# Designing a minibinder against an MRG domain-containing protein

The target, an MRG domain-containing protein from Pentapetalae: MGWGTCVLRYPKPDAKVDKEEQKNNVAKGKKRKSDSGIEKDNFSAEKLVKIQIPSTLKKQLVDDWEYVTQQDKLVKLPRSPNVDDILTKYLEYRSKKDGMMTDSIGEILKGIRCYFDKALPVMLLYKKERQQYHDSVENDTSPSTIYGAEHLLRLFVKLPELLAYVNIEEETLTRMQQKLLDFLKFLQKNQSTFFLSAYDESRASEGKGKGKDD

The starting binder, 91 residues long: QRRRRLDEEELLRLINRDFDDYNPGYVVFLIKFFFVFLRFAIFSDKGGNSKTRRRFNRAMDEILEEIEKLDDDEEGRRMKRNLKEFMKELR

Computed backbone of the complex, before any changes:
């Protein structure tokens, strides 16, 4: 068993973006071919397109999108529970359910946390949330201590598209889907506790909220 | 205006498209590191060993080599630093 799934694959970007990123041939535009200029097989990407987000979480994603993009409302930050709290609760849940905890679950959750922290500012925000992010997250602050389930769930919308850039063995894909689905079901089980029922219009304009004052 | 009837997958694609993606190239490297880490974590359940650890480290190093080929302008250098920090957090 190898790790040969790290082959980088970049679809060709559309022609209109190559001017501003003339120096970034490989990572430029939205999609590029690999460094060799040859596009590898896309076989594995289709398998992750089928992460089945539970229906009540799909509704949550649509409501979230409507609040932010259509109604100019924002999640009040910092969230409680935040992403760190949620991951800790999931670890506790798995420990009780399985009768023992494996290092594997802890490692997977560490990966999700680290990825969320790096991904949040670059691909999990709507434009109307940019100012709030800059006001609420200082340089050394982990987004996972500020944001909660609402933003964490957005990761699962992005994953299928992004995993198109990774060549994945079928066994790895199947195991990963099972782990992610189990986590999504945990979010669903705790949906009323983890997700806000309504967003706050008074903070939508600026994101100037003093996070902790609420 | 919920559009979740028969179009749920289309609504999710719309949602995905509306995110303010900052830098697609940077995002691709993030997902590559994340996937390599997830694969390592998943297969460590099977009695992780030094062989699995070596393969993980090699996969990370291969991605680092691709990153070093990025342009050396100021943006490229910033991307390299951030990606190396992410990789260190995963290792």
């Amino acid at each position: 068993m190898g790790w040969g799934t790290c082959v980088l694959r970049y679809p060709k970007p559309d022609a209109k973006v190559d001017k501003e990123e003339q120096k970034n041939n490989v990572a430029k535009g939205k999609k590029r071919k690999s460094d060799s200029g040859i596009e590898k097989d896309n076989f594995s990407a289709e398998k992750l397109v089928k992460i089945q987000i539970p229906s009540t979480l799909k509704k949550q994603l649509v409501d979230d999108w409507e609040y932010v993009t259509q109604q100019d409302k924002l999640v009040k930050l910092p969230r409680s529970p935040n992403v760190d709290d949620i991951l800790t609760k999931y670890l506790e849940y798995r420990s009780k359910k399985d009768g023992m905890m494996t290092d594997s679950i802890g490692e997977i959750l560490k990966g999700i946390r680290c990825y969320f922290d790096k991904a949040l500012p670059v691909m999990l925000l709507y434009k109307k949330e940019r100012q709030q992010y800059h006001d609420s997250v200082e340089n050394d602050t982990s987004p996972s201590t500020i944001y909660g389930a609402e933003h964490l769930l957005r990761l699962f919308v992005k994953l299928p598209e992004l995993l198109a850039y990774v060549n994945i063995e079928e066994e790895t894909l199947t195991r990963m889907q099972q782990k992610l689905l189990d986590f999504l079901k945990f979010l669903q089980k705790n949906q009323s506790t983890f997700f806000l029922s309504a967003y706050d219009e008074s903070r939508a304009s600026e994101g100037k909220g003093k996070g902790k004052d609420d | 205006q919920r559009r979740r009837r028969l179009d749920e997958e289309e609504l999710l694609r719309l949602i995905n498209r509306d995110f303010d993606d900052y830098n697609p190239g940077y995002v691709v490297f993030l997902i590559k590191f994340f996937f390599v880490f997830l694969r390592f974590a998943i297969f460590s359940d099977k009695g992780g060993n030094s062989k699995t650890r070596r393969r993980f480290n090699r996969a990370m190093d291969e991605i680092l080599e691709e990153i070093e080929k990025l342009d050396d302008d100021e943006e490229g250098r910033r991307m390299k630093r951030n990606l190396k920090e992410f990789m260190k957090e995963l290792r």

The site is mostly helical. Binder helix 1 lies against target Lys58, Leu61, Val62 and Trp65, and the following loop pairs with the backbone of target Val122 and Leu125. Helix 2 covers a hydrophobic surface including target Tyr115, Leu162 and Met176, while helix 4 meets target Cys114 and Lys118.

All structures and binding effects here are computed, not measured. Substituted residues always belong to the binder, and each trial starts from the running best, initially the starting design.

## 1. Positions 22 and 56

Leucine goes in place of both Tyr22, a loop residue resting on target Val122, and Phe56, which sits in helix 3 without steady target contact. The predicted effect on binding is negative.

Leu22 keeps the backbone hydrogen bond to target Val122 but leans on target Arg130 instead. Lost aromatic packing may be responsible, though either substitution could contribute.

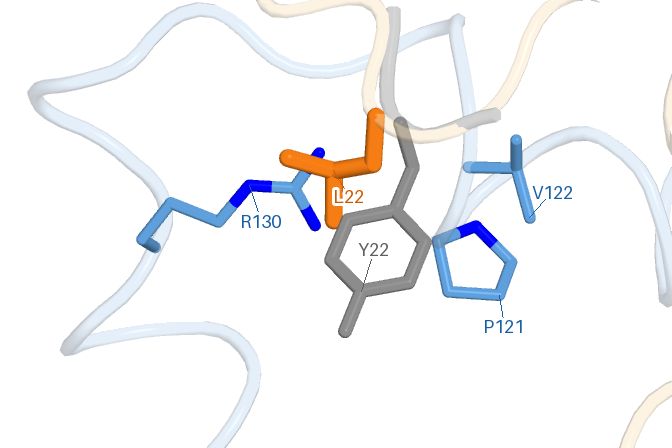
Leucine (orange) in place of Tyr22 (gray), with target Pro121, Val122 and Arg130 (blue). These views use one predicted model apiece and draw its polar contacts as dashes; the discussion ignores those that don't recur across predictions.

## 2. Positions 23 and 30

Glutamine goes in place of loop residue Asn23, which grazes target Val122, and valine in place of Leu30, which meets target Tyr115 and Lys118 from helix 2. The pair is predicted to make the binder inferior to the running best.

Gln23 remains marginal, while Val30 loses target Tyr115. Valine may be too short to span this patch.

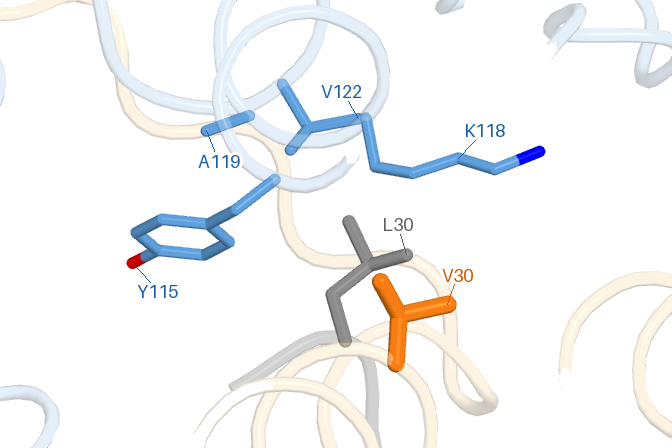
Valine in place of Leu30, with target Tyr115, Lys118, Ala119 and Val122.

## 3. Position 89

Consider proline in place of Glu89, a helix 4 residue salt-bridged to target Lys118. It greatly hurts predicted binding.

The bridge disappears, and binder Phe86 leaves target Tyr115. Proline cannot donate a backbone hydrogen bond, so it probably distorts the helix as well.

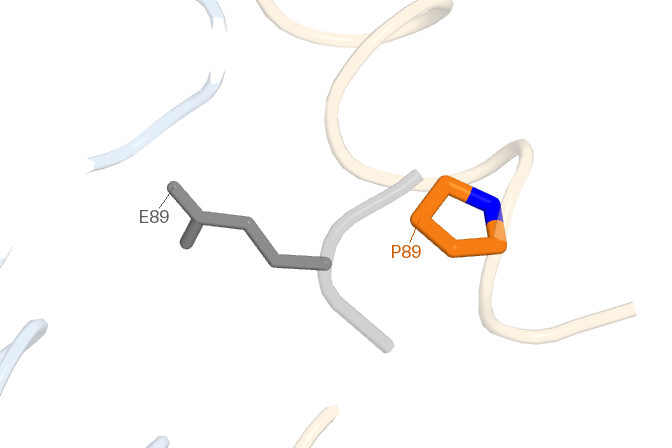
Proline in place of Glu89, with the old binder overlaid on the new pose and no target residue close enough to draw.

## 4. Positions 20 and 30

Leucine goes in place of Asp20, and glutamate in place of Leu30. In the loop, Asp20 touches target Tyr126 and Lys127 and forms a salt bridge with target Arg130; Leu30 meets target Tyr115 and Lys118. With these substitutions, the complex is expected to form far less readily.

Leu20 keeps a backbone bond to target Leu125 but loses the bridge, and Glu30 trades its partners for target Tyr10. Removing a paired charge and putting a charge on a hydrophobic face may both be costly.

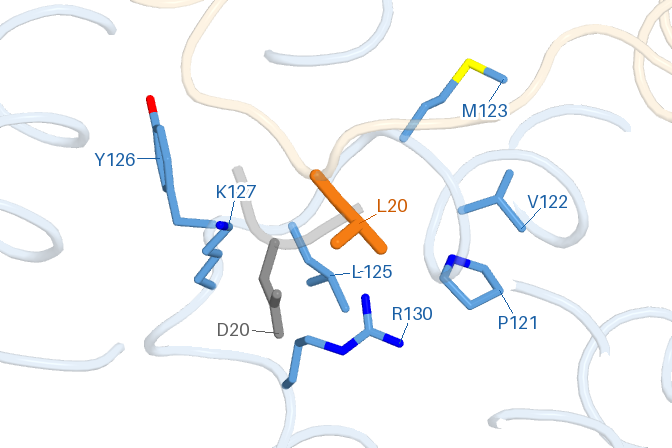
Leucine in place of Asp20, with target Leu125, Tyr126, Lys127 and Arg130.

## 5. Positions 27 and 36

Helix 2 takes methionine in place of Val27, which touches target Val122, Met123 and Leu162, and tryptophan in place of Val36, which has no regular target partner. The modelled variant looks like a worse binder than the running best.

Met27 loses target Leu162, and Trp36 gains no lasting contact. Extra bulk at either position may change how the helix sits.

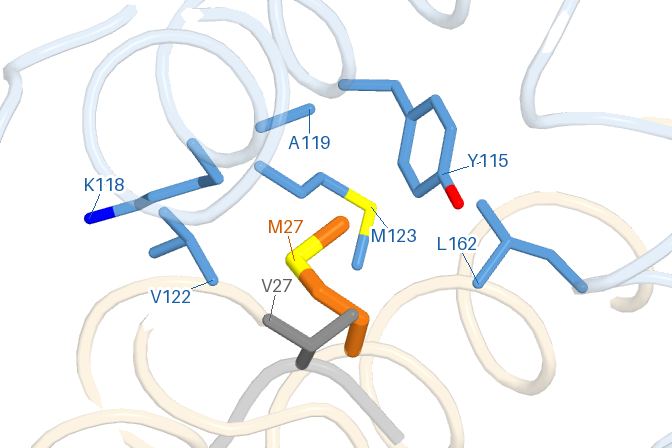
Methionine in place of Val27, with target Val122, Met123 and Leu162.

## 6. Position 41

Valine goes in place of Ala41, a helix 2 residue that touches target Glu107 and Ile108 and makes a backbone hydrogen bond with target Ser104. The computed effect on binding is roughly neutral, and the substitution is not kept.

The binder adopts a different pose, with Val41 just brushing target Thr172. The tie therefore does not show that valine fits the original site.

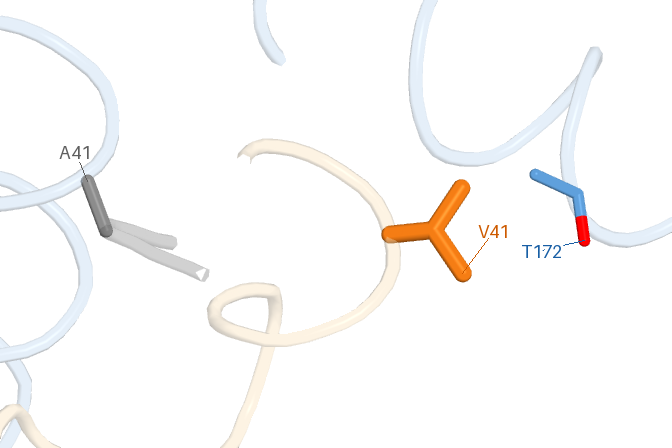
Valine in place of Ala41 near target Thr172, with the old binder overlaid.

## 7. Positions 25 and 36

Helix 2 takes alanine in place of Gly25 and isoleucine in place of Val36; neither original residue steadily touches the target. Predicted binding is inferior to that of the running best.

The new residues also stay off the interface, but the pose shifts and binder Leu90 leaves target Cys114. The contacts give no clear explanation.

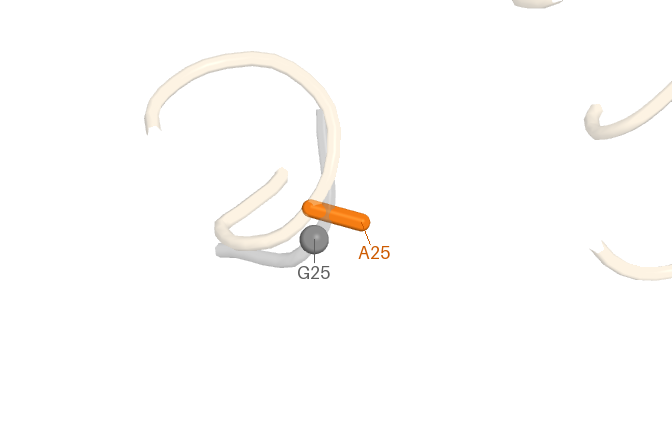
Alanine in place of Gly25, with the old binder overlaid and no target residue in range.

## 8. Position 37

Take leucine in place of Phe37, which lies over target Glu107 and Gly111 from helix 2. It hurts modelled binding severely.

Leu37 meets target Leu180 instead, and binder Val27, Val28 and Ile31 all lose contacts. A flat ring probably suits the surface left open by glycine and helps position the whole helix.

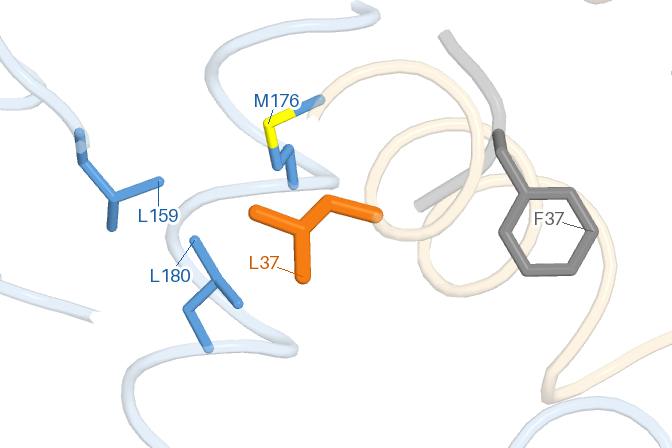
Leucine in place of Phe37, with target Leu159, Met176 and Leu180 and the old binder overlaid.

## 9. Position 31

Alanine goes in place of Ile31, which presses on target Tyr115, Leu162 and Leu163 from helix 2. The complex is predicted to form more readily, and this variant becomes the running best.

Ala31 touches only target Leu162, but binder Phe35, a turn away, gains target Leu159, Leu162 and Leu163 while leaving Thr172. The small side chain apparently makes room for its aromatic neighbor to settle in.

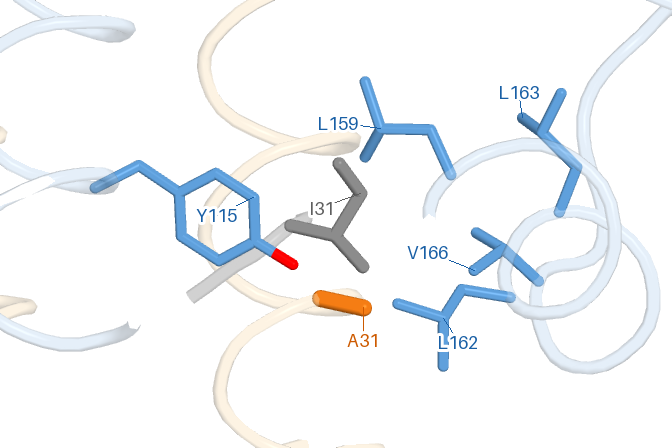
Alanine in place of Ile31, with target Tyr115, Leu159, Leu162 and Leu163.

## 10. Position 39

Phenylalanine goes in place of Arg39, a helix 2 residue that bridges to target Glu169 and touches target Thr172. In prediction, this variant looks like a far worse binder than the running best.

Phe39 finds no steady partner, and binder Phe35 loses target Leu159. This edge of the hydrophobic surface seems to need a polar side chain.

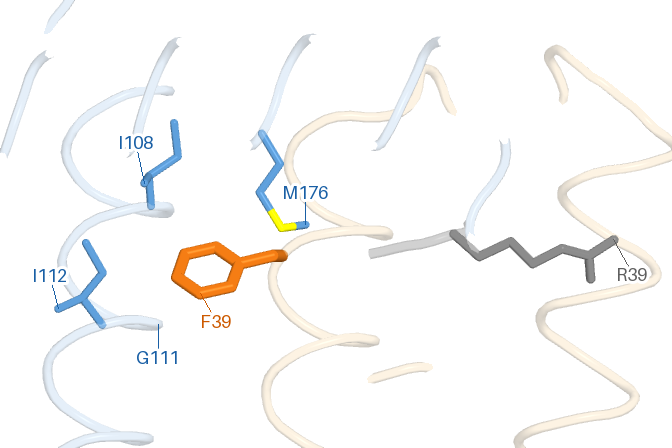
Phenylalanine in place of Arg39, with target Ile108, Gly111, Ile112 and Met176 and the old binder overlaid.

## 11. Position 55

Histidine goes in place of Arg55 in helix 3, which in the running best forms a salt bridge with target Glu169. The predicted effect on binding is about neutral, so arginine stays.

His55 makes no lasting target contact, suggesting that this particular bridge adds little.

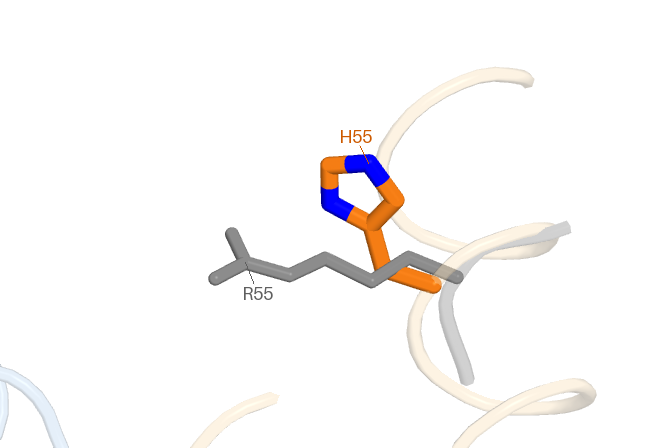
Histidine in place of Arg55, with the old binder overlaid and no target residue in range.

## 12. Positions 20 and 22

The loop takes valine in place of Asp20, the salt-bridge partner of target Arg130, and glutamate in place of Tyr22, which rests on target Val122. Computed binding is about on par with the running best, which is retained.

Val20 keeps the backbone bond to target Leu125, while Glu22 now bridges to target Arg130. The relocated negative charge may offset what is lost.

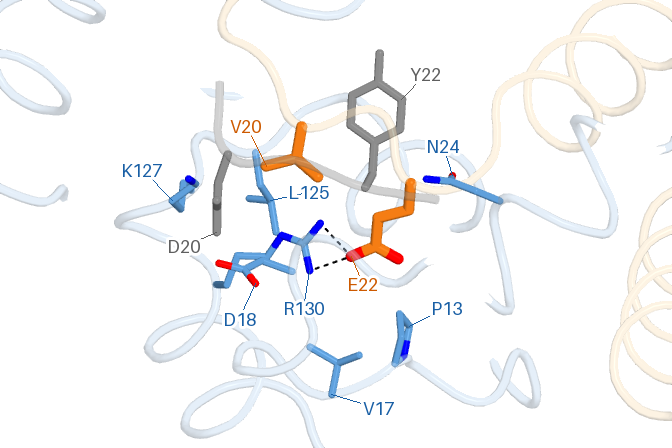
Valine in place of Asp20 and glutamate in place of Tyr22, with target Leu125, Lys127 and Arg130.

## 13. Positions 43 and 82

Now consider lysine in place of Phe43 in helix 2 and tyrosine in place of Asn82 in helix 4. Phe43 only skims target Thr172 and Arg175, and Asn82 hardly reaches target Lys118. The pair helps predicted binding, and both join Ala31 in the running best.

Lys43 bridges to target Glu169, while binder Arg39 switches to the backbone of target Asn167. Tyr82 lies against target Lys118 and Val122 and hydrogen-bonds to the former's backbone. Both plausibly turn marginal contacts into useful ones, but neither can be credited alone.

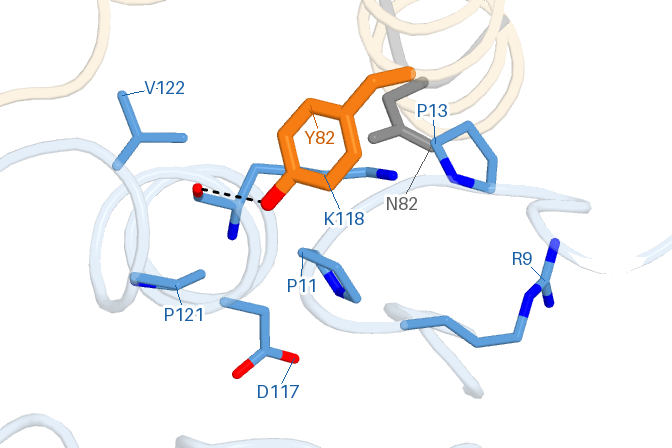
Tyrosine in place of Asn82, with target Lys118, Pro121 and Val122 and the old binder overlaid.

## 14. Positions 42 and 68

Threonine goes in place of Ile42, which nestles against target Thr172, Arg175 and Met176 from helix 2, and serine in place of Glu68, off the interface in helix 3. The complex is expected to form much less readily.

Thr42 makes only glancing contacts, and binder Asp45 loses its bonds to target Ser104 and Lys179. Smaller, more polar threonine probably fills the site poorly, though an effect of Ser68 cannot be excluded.

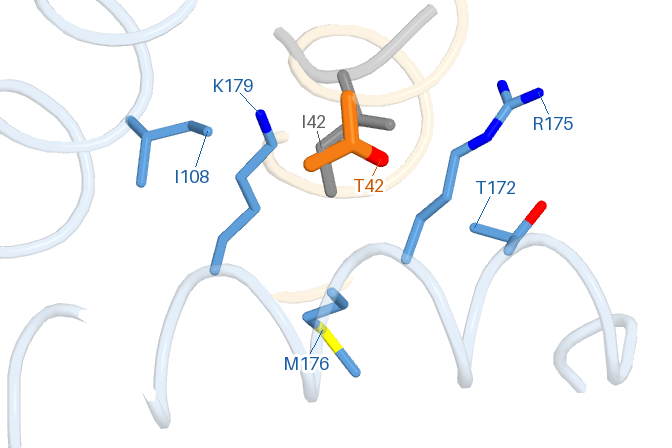
Threonine in place of Ile42, with target Thr172, Arg175 and Met176 and the old binder overlaid.

## 15. Position 20

Valine alone goes in place of Asp20, the loop residue contacting target Leu125, Tyr126, Lys127 and Arg130. The modelled variant looks like a worse binder than the running best.

Val20 retains target Leu125 and Lys127 but loses Tyr126 and Arg130. This supports the inference that Glu22 compensates in trial 12, although the two backgrounds differ.

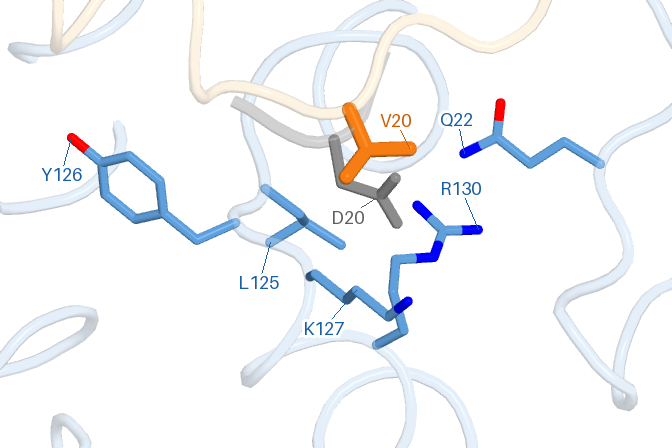
Valine in place of Asp20, with target Leu125, Tyr126, Lys127 and Arg130.

## What the target wants

The overall best design, from trial 13, has alanine in place of Ile31, lysine in place of Phe43 and tyrosine in place of Asn82. It is predicted to bind far better than the start, with a confidently modelled interface.

Its sequence: QRRRRLDEEELLRLINRDFDDYNPGYVVFLAKFFFVFLRFAIKSDKGGNSKTRRRFNRAMDEILEEIEKLDDDEEGRRMKRYLKEFMKELR

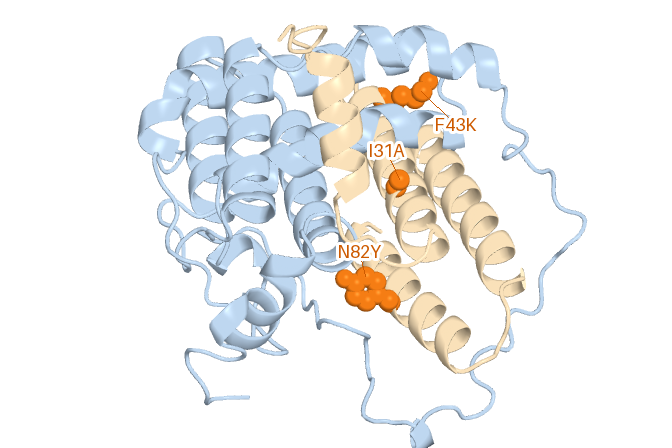
The final complex, with the target pale blue, the binder pale orange and the substituted side chains as orange spheres.

The predictions favor a well-fitted hydrophobic face on binder helix 2: aromatic Phe34, Phe35 and Phe37, aliphatic Leu30, Leu38 and Ile42, and a small residue at 31. At its edge, they favor long, positive side chains at 39 and 43, near target Asn167 and Glu169.

In the binder loop, they favor backbone pairing and an acidic side chain within reach of target Arg130. Binder Tyr82 and Phe86 gather around target Lys118. Binder Leu12, Ile15 and Phe19 add hydrophobic contacts, though no trial varies them.

The predictions argue against proline at 89, leucine at 37, phenylalanine at 39 and uncompensated loss of the charge at 20. Paired substitutions also suggest, less certainly, avoiding shorter or more polar residues at 30 and 42.